# Shaping a minibinder for an MlrC C-terminal domain protein

The target is a microcystin LR degradation protein MlrC C-terminal domain-containing protein from Pseudomonadota.

Target sequence: MTERMPGVDAALDQALAKDGTIVLGDASDNPGGGAPGDSTFILRRLLERGIGNACLGPLWDPIAVRIAFDAGVGAKLPLRIGGKIGPLSGDPVDATWEIKALKENMVMTGLAGTPAKLGDCALIATAGVEVVITTFRCQAFGKDVFTQLGCDPSTRKLVVVKSAQHFRASFAPLAADIIMVDAPGVVARDVTTLPYTKIKRPKWPLDELPQSSRA

Starting minibinder sequence: MTKEEEDQILKDWNEGQSAASRAFLKANSKIDGEEEINDEFFNSIPGTVKLRKLTKKVLKILRK

Co-folded model of the target and the binder:
Amino acid sequence: MTERMPGVDAALDQALAKDGTIVLGDASDNPGGGAPGDSTFILRRLLERGIGNACLGPLWDPIAVRIAFDAGVGAKLPLRIGGKIGPLSGDPVDATWEIKALKENMVMTGLAGTPAKLGDCALIATAGVEVVITTFRCQAFGKDVFTQLGCDPSTRKLVVVKSAQHFRASFAPLAADIIMVDAPGVVARDVTTLPYTKIKRPKWPLDELPQSSRA
Amino acid sequence: MTKEEEDQILKDWNEGQSAASRAFLKANSKIDGEEEINDEFFNSIPGTVKLRKLTKKVLKILRK
């Protein structure tokens, strides 16, 4: 039997039951596979369940970034975060967010040290959850997506990344475990054609994940 | 500023975030690369200038 990725709540339950920093991978909303990178399914459950000591990113939301810059560090205001592209992005998260940090023209360390441009970015926070919002879409390659904004993921209980594979080099050293989450999203929907042979199965860079099979 | 005026600003703020986001997504689908997303691009999108001006007003209301 192939290993099944837990859904959002099951993944959160598993992570909270373990000691140390747990990295949660949101492969379904991975910009590296063509997803918007703005989905809110994991973020919403963190907030609804009151789960703090968490950071999440990158999350694509250029309008929210621009508002954060206009408001300035230290401002607290109602913001609609993420969930703006379509139903597979979930609904926007509405909360009062604090602007914790701003960085113009942020560059994250990418594969083999190559630069990954994120544009202007902000660190925002509510209820013990910190979120990196970005102007450009990019998957989580390096932990410096967090650390450049003053967020040290190695000191958080939960680190949520929008990536499938390429985050592992930077994040595995700080993680006690990595859990790939079966959240809704555009990427990693593995549509088998067994009953309907006309449905084309997408090809993704996620082929090295355990093959999905009917449980 | 009256209570009614403050309430209207907060309503405009809530509605404006959604409207500006929809207008942004429409404009973004027409550009070649994300490096074009700069202040000039934002200021060219319907509703974003109004939303950005509301930020200061909202912060003043919330500091009371």

All structures and effects described here are a model's predictions, plausible but untested by experiment.

## The first helix and its neighbours

The first variant changes the binder's serine 18 to aspartate and asparagine 28 to glutamate. Ser18 hydrogen-bonds to the target's Arg80, while Asn28 only grazes its Trp60 and Arg137. Computed binding goes up, and this becomes the parent, the design on which new variants are built and judged. Asp18 forms a salt bridge with Arg80, and Glu28 with Arg137. Pairing acids with these arginines probably helps, though either replacement could be responsible.

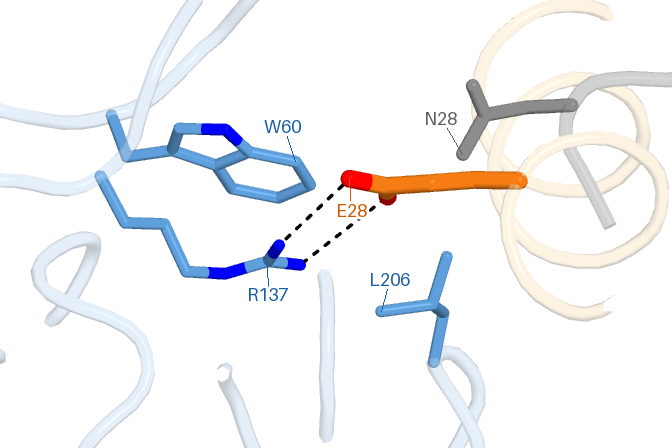
Asparagine 28 to glutamate, with the old side chain gray, the new one orange, and target residues Trp60, Arg137 and Leu206 blue. The close-ups each come from a single predicted structure, whose polar contacts are dashed; the text counts only contacts that most of the models share.

Next come tryptophan 13 to tyrosine and, in the second helix, aspartate 39 to tryptophan. Trp13 rests on the target's Ile67, Leu77 and Pro78 and hydrogen-bonds to the Pro78 backbone. Asp39 pairs with the target's Arg66 but lies near its Asp120. Predicted affinity increases, and both replacements are kept. Tyr13 retains only the Pro78 interactions, while Trp39 spreads across the target's Arg66, Phe69 and Asp70. Broader packing and relief of charge repulsion may contribute.

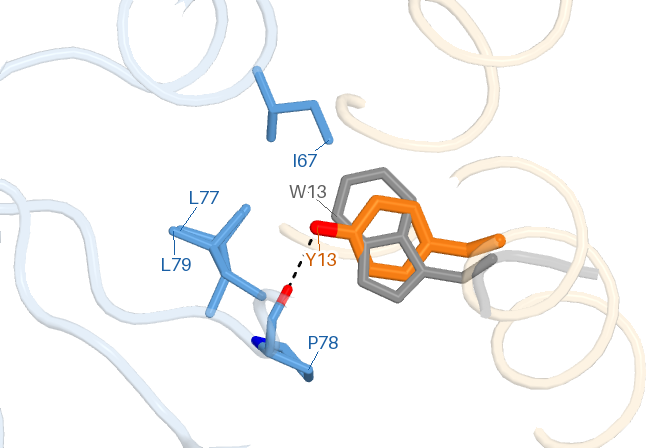
Tryptophan 13 to tyrosine, beside the target's Ile67, Leu77, Pro78 and Leu79.

Another variant combines asparagine 14 to methionine with tryptophan 39 to aspartate. Asn14 hardly reaches the target's Pro78 and Arg80, while Trp39 covers the patch around its Arg66. Predicted affinity is about the same, so the parent stays. Met14 settles against Pro78 and Arg80, but Asp39 only brushes Arg66. A gain may cancel a loss, or both effects may be small.

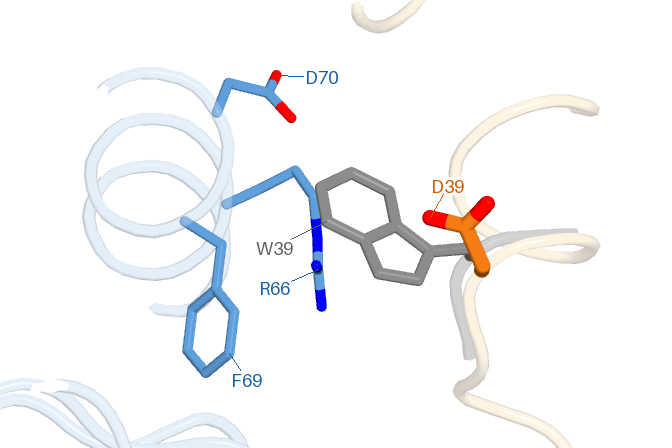
Tryptophan 39 to aspartate, facing the target's Arg66, Phe69 and Asp70.

Tyrosine 13 to arginine is paired with isoleucine 37 to arginine. Tyr13 holds the target's Pro78, and Ile37, in the binder's loop, touches the target's Thr135. Computed binding goes down sharply. Arg13 keeps the backbone hydrogen bond but loses the ring's packing. Arg37 reaches the target's Thr135 and Phe136, while the binder's Glu34 loses hold of Phe136 and the Arg137 backbone. Added positive charge may also suit this arginine-rich site poorly.

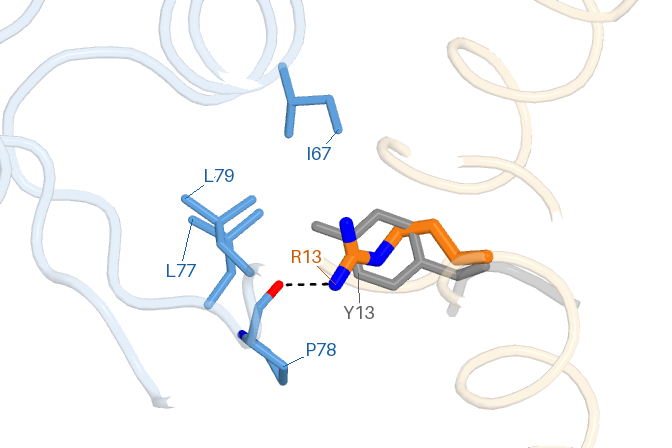
Tyrosine 13 to arginine, near the target's Ile67, Leu77, Pro78 and Leu79.

## Around the target's Ile63 and Trp60

The next replacements are glutamine 17 to tryptophan and glutamate 28 to phenylalanine. Gln17 lies against the target's Ile67 and Arg80 and hydrogen-bonds to the Arg80 backbone, while Glu28 pairs with its Arg137. Predicted affinity is much lower. Trp17 touches a broad target patch including Ile63, Ala64 and Leu79, and Phe28 meets Trp60, but the polar links vanish and the binder shifts. Extra hydrophobic contact apparently cannot make up for the disturbed fit.

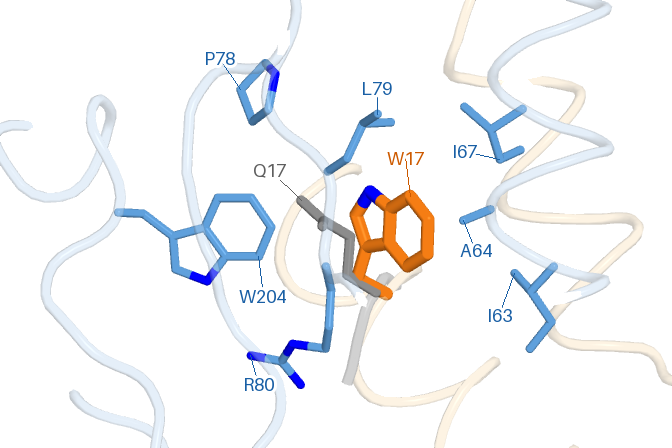
Glutamine 17 to tryptophan, with the old binder laid onto the new pose, among target residues including Ile63, Ile67, Leu79 and Arg80.

Serine 21 to phenylalanine comes with glutamate 28 to tryptophan. In the parent, Ser21 touches the target's Lys84 and Glu28 bridges to its Arg137. The pair is predicted to be harmless, but brings no gain and is set aside. Phe21 contacts the target's Ile63, Lys84 and Ile85, and Trp28 its Trp60, Arg137 and Pro202. The salt bridge thus seems dispensable here, perhaps because new packing compensates without moving the binder.

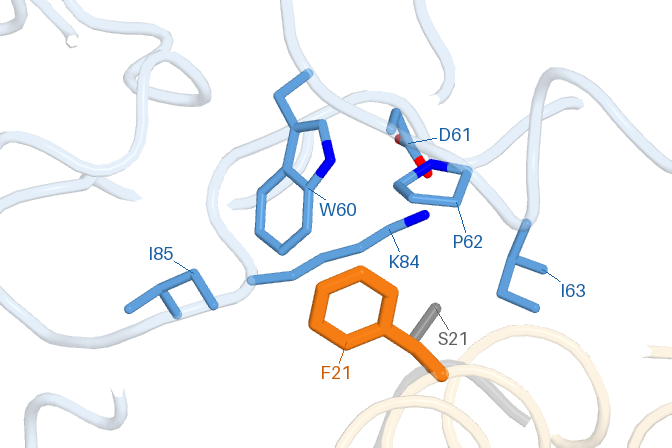
Serine 21 to phenylalanine, with target residues including Trp60, Ile63, Lys84 and Ile85.

The following variant changes aspartate 18 to tyrosine and phenylalanine 24 to aspartate. Asp18 pairs with the target's Arg80, and Phe24 nestles against its Trp60, Pro62 and Ile63. Predicted affinity decreases steeply. The binder shifts, Tyr18 lies against the target's Arg80 and Pro202, and Asp24 finds no lasting partner. A small charged group is probably a poor substitute for a ring on this hydrophobic patch, and the lost salt bridge may add to the cost.

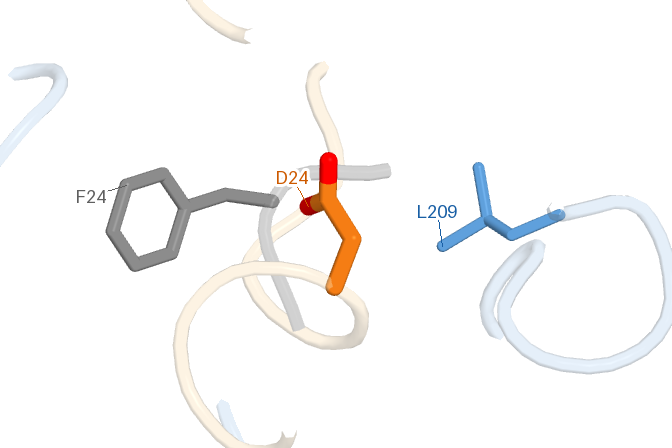
Phenylalanine 24 to aspartate, with the old binder laid onto the new pose and the target's Leu209 drawn.

Tyrosine 13 to valine is tried with glutamate 34 to isoleucine. Tyr13 engages the target's Pro78, while Glu34 leans on its Phe136 and hydrogen-bonds to its Arg137 backbone. This combination is predicted to be very harmful. Val13 scarcely reaches Pro78, and Ile34 touches the target's Lys117 and Phe136. Neither new side chain can form a hydrogen bond, a plausible reason for the drop.

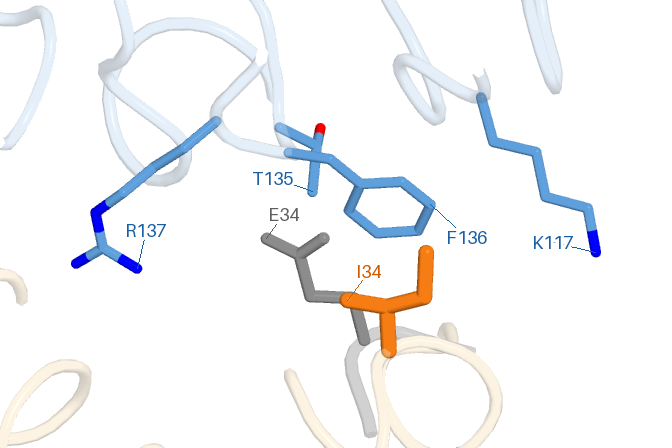
Glutamate 34 to isoleucine, beside the target's Lys117, Thr135, Phe136 and Arg137.

Phenylalanine 24 to proline and glutamate 28 to serine alter the residues facing the target's Trp60 patch and Arg137, respectively. Computed binding goes down a long way. Pro24 makes no stable contact, Ser28 only skims Arg137, and the binder moves. Proline also lacks the backbone hydrogen that a helix relies on, so it may distort the helix as well as remove the ring.

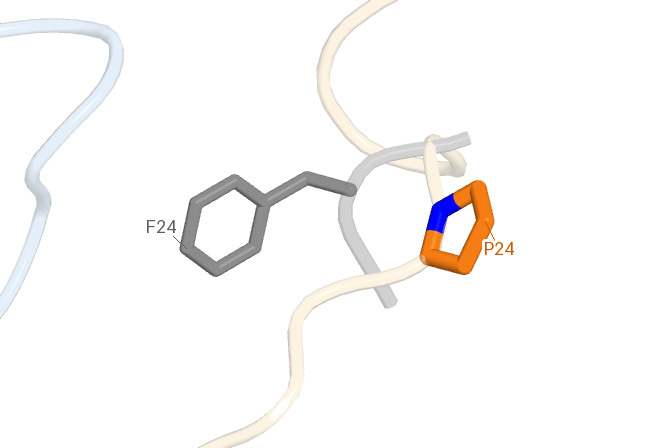
Phenylalanine 24 to proline, with the old binder laid onto the new pose and no target residue near enough to draw.

## The target strand at Pro78 and Arg80

Asparagine 14 to methionine returns, now with glycine 47 to glutamate in the third helix. Asn14 grazes the target's Pro78 and Arg80, and Gly47 has no regular target partner. Predicted affinity is higher, making this the new parent. Met14 fits against Pro78 and Arg80, Gln17 gains a hydrogen bond to the Pro78 backbone, and Glu34 gains a salt bridge with the target's Arg137. Glu47 stays off the interface but may steady its helix, since glutamate favors helices more than glycine does. Either replacement could supply the gain.

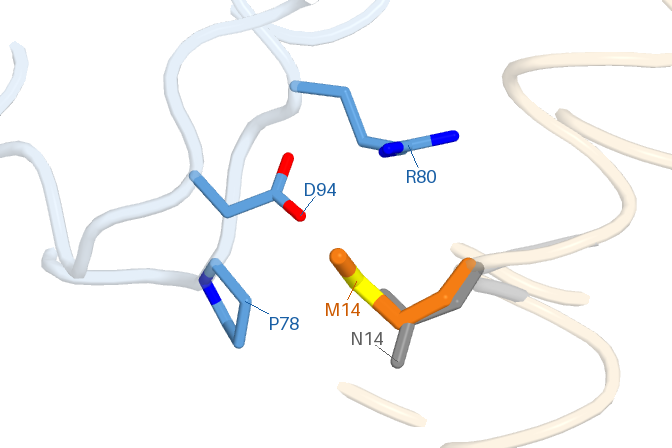
Asparagine 14 to methionine, beside the target's Pro78, Arg80 and Asp94.

From this parent come methionine 14 to glutamate and alanine 20 to leucine. Met14 covers the target's Pro78 and Arg80, and Ala20 touches its Ile63. Predicted affinity decreases greatly. Glu14 hardly meets Pro78 and forms no salt bridge with Arg80. Leu20 still touches Ile63, while the binder's Leu25 and Glu34 lose contacts. Lost packing at position 14 or crowding at position 20 could be responsible.

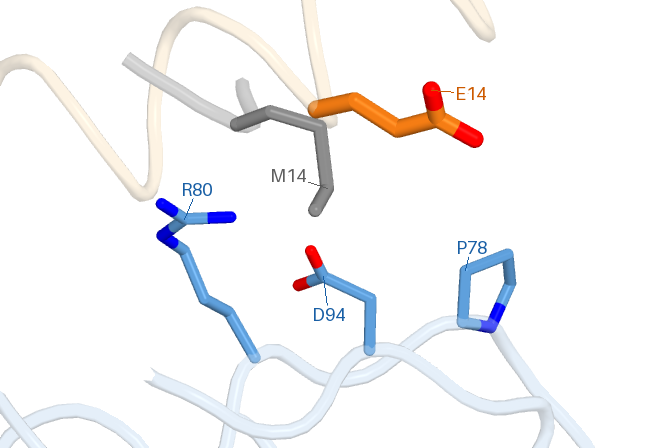
Methionine 14 to glutamate, near the target's Pro78, Arg80 and Asp94.

## The binder's loop and the target's Arg66 helix

Glutamate 34 to aspartate is combined with arginine 52 to methionine. Glu34 engages the target's Phe136 and Arg137, and Arg52 forms a salt bridge with its Asp70. Computed binding holds level, and the parent stays. The shorter Asp34 keeps only Phe136, while Met52 lies along the target's Arg66, Ile67 and Asp70. Added packing may offset the missing polar links.

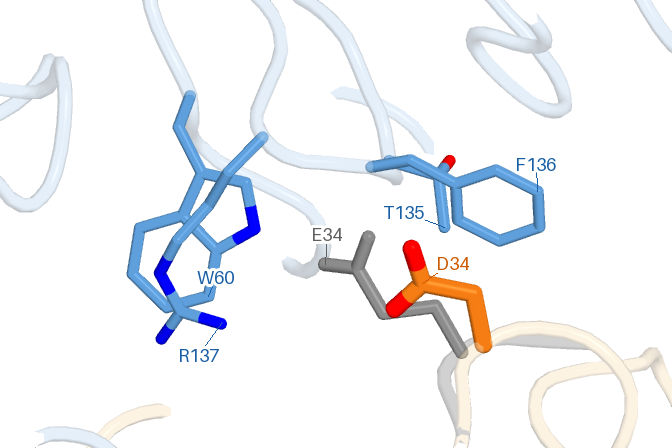
Glutamate 34 to aspartate, with the target's Trp60, Thr135, Phe136 and Arg137.

The next variant changes leucine 25 to glutamine and tryptophan 39 to aspartate. Leu25 contacts the target's Trp60 and Ile85, and Trp39 its Arg66 and Phe69. Predicted affinity barely changes. Gln25 stays against Ile85 and hydrogen-bonds to the target's Lys84 backbone, while Asp39 pairs with Arg66. Polar interactions seem to stand in for the lost packing.

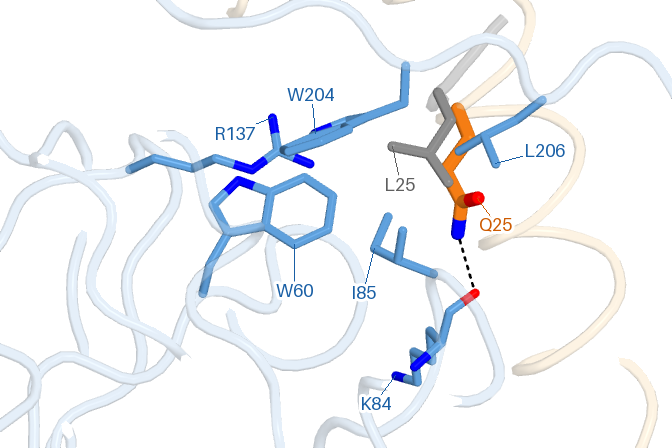
Leucine 25 to glutamine, among target residues including Trp60, Lys84 and Ile85.

Methionine 14 to leucine also comes with tryptophan 39 to aspartate. Met14 rests on the target's Pro78 and Arg80, and Trp39 on its Arg66 and Phe69. Together they are predicted to be harmless, though no improvement. Leu14 touches its partners only lightly, and Asp39 bridges to Arg66 near the target's Asp120. Close packing at these positions appears not to be essential.

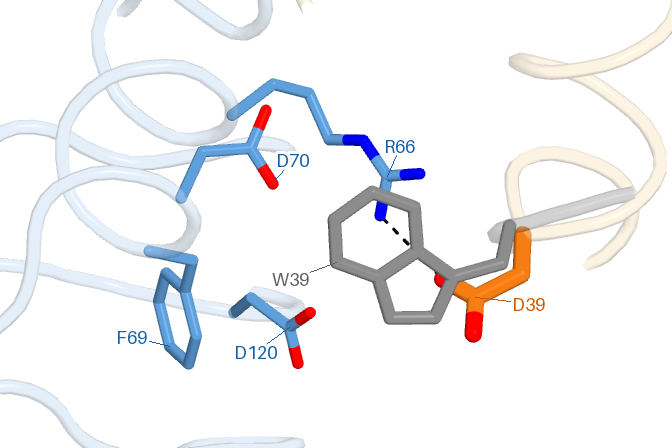
Tryptophan 39 to aspartate, beside the target's Arg66, Phe69, Asp70 and Asp120.

Glutamate 34 to aspartate and tryptophan 39 to aspartate are then tried together. Glu34 holds the target's Phe136 and Arg137, and Trp39 its Arg66 and Phe69. Computed binding is essentially unchanged, so the parent remains. Asp34 lets go of Arg137 but keeps Phe136, which the binder's Ile37 now also touches, and Asp39 pairs with Arg66. These new contacts may balance the losses.

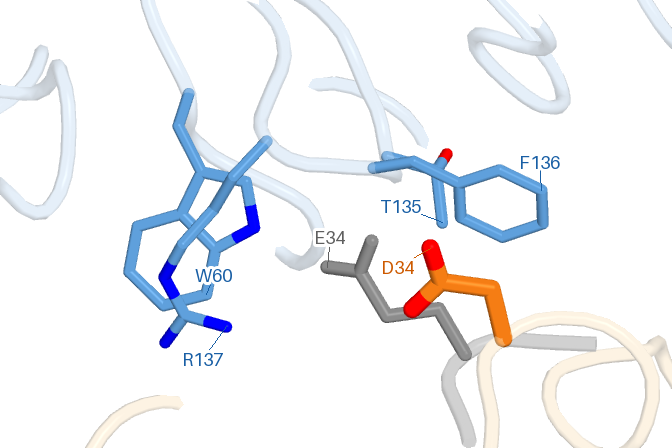
Glutamate 34 to aspartate, near the target's Trp60, Thr135, Phe136 and Arg137.

## Polar contacts at the target's Arg80

Glutamine 17 to glutamate is paired with threonine 48 to valine. Gln17 hydrogen-bonds to the target backbone at Pro78 and Arg80, while Thr48 just brushes the target's Ile63. Predicted affinity is far lower. Glu17 keeps the Arg80 bond but loses the one to Pro78, probably because glutamate cannot donate a hydrogen to a backbone carbonyl. The binder's Met14 and Glu34 also lose contacts. Val48 remains marginal to the interface, though it may share the blame.

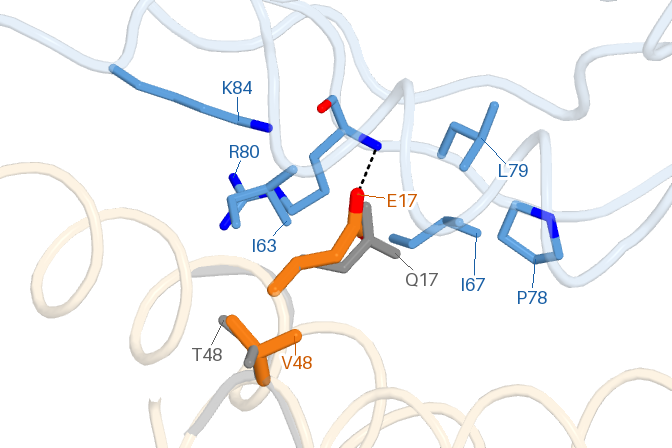
Glutamine 17 to glutamate and threonine 48 to valine, with target residues including Ile63, Ile67, Pro78 and Arg80.

Aspartate 18 to tyrosine is likewise combined with threonine 48 to valine. Asp18 forms a salt bridge with the target's Arg80, and Thr48 skims its Ile63. Computed binding goes down. Tyr18 turns to the target's Lys84 and Pro92, the binder shifts, and its Phe24 loses touch with Ile63. The missing charge pair is a likely cause. Val48 could also contribute, although its contacts offer no explanation.

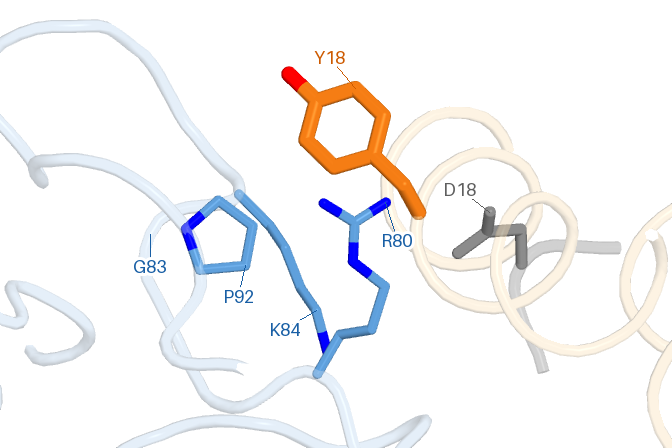
Aspartate 18 to tyrosine, beside the target's Arg80, Gly83, Lys84 and Pro92.

## The whole interface

The best design carries Tyr13, Met14, Asp18, Glu28, Trp39 and Glu47, and its predicted affinity is far higher than that of the start.

Its sequence: MTKEEEDQILKDYMEGQDAASRAFLKAESKIDGEEEINWEFFNSIPETVKLRKLTKKVLKILRK

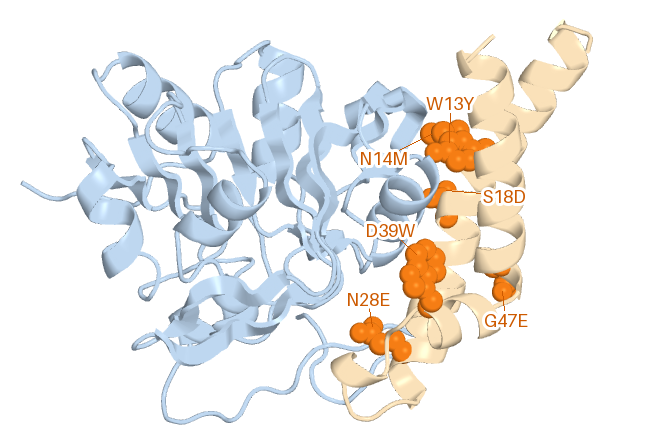
The whole final complex, with the target pale blue, the binder pale orange and side chains that differ from the start as orange spheres.

The predictions favor a binder whose first helix carries the interface, although paired replacements leave each position's share uncertain. Phe24 supplies a hydrophobic ring for the target's Trp60, Pro62 and Ile63. Along the target's Pro78 to Arg80 strand, the favored binder residues are a hydrogen-bonding ring at 13, a nonpolar side chain at 14, a neutral amide at 17 and an acid at 18. An acid of either length suits position 34, beside the target's Phe136.

Binder positions 21, 25, 39 and 52 look more flexible, and position 28 accepts glutamate or, alongside Phe21, tryptophan. The predictions argue against aspartate or proline at 24, tryptophan or glutamate at 17, arginine or valine at 13, and tyrosine at 18. Glu14, Leu20, Phe28, Ser28, Ile34, Arg37 and Val48 also deserve caution, since each appears only in variants with lower predicted affinity.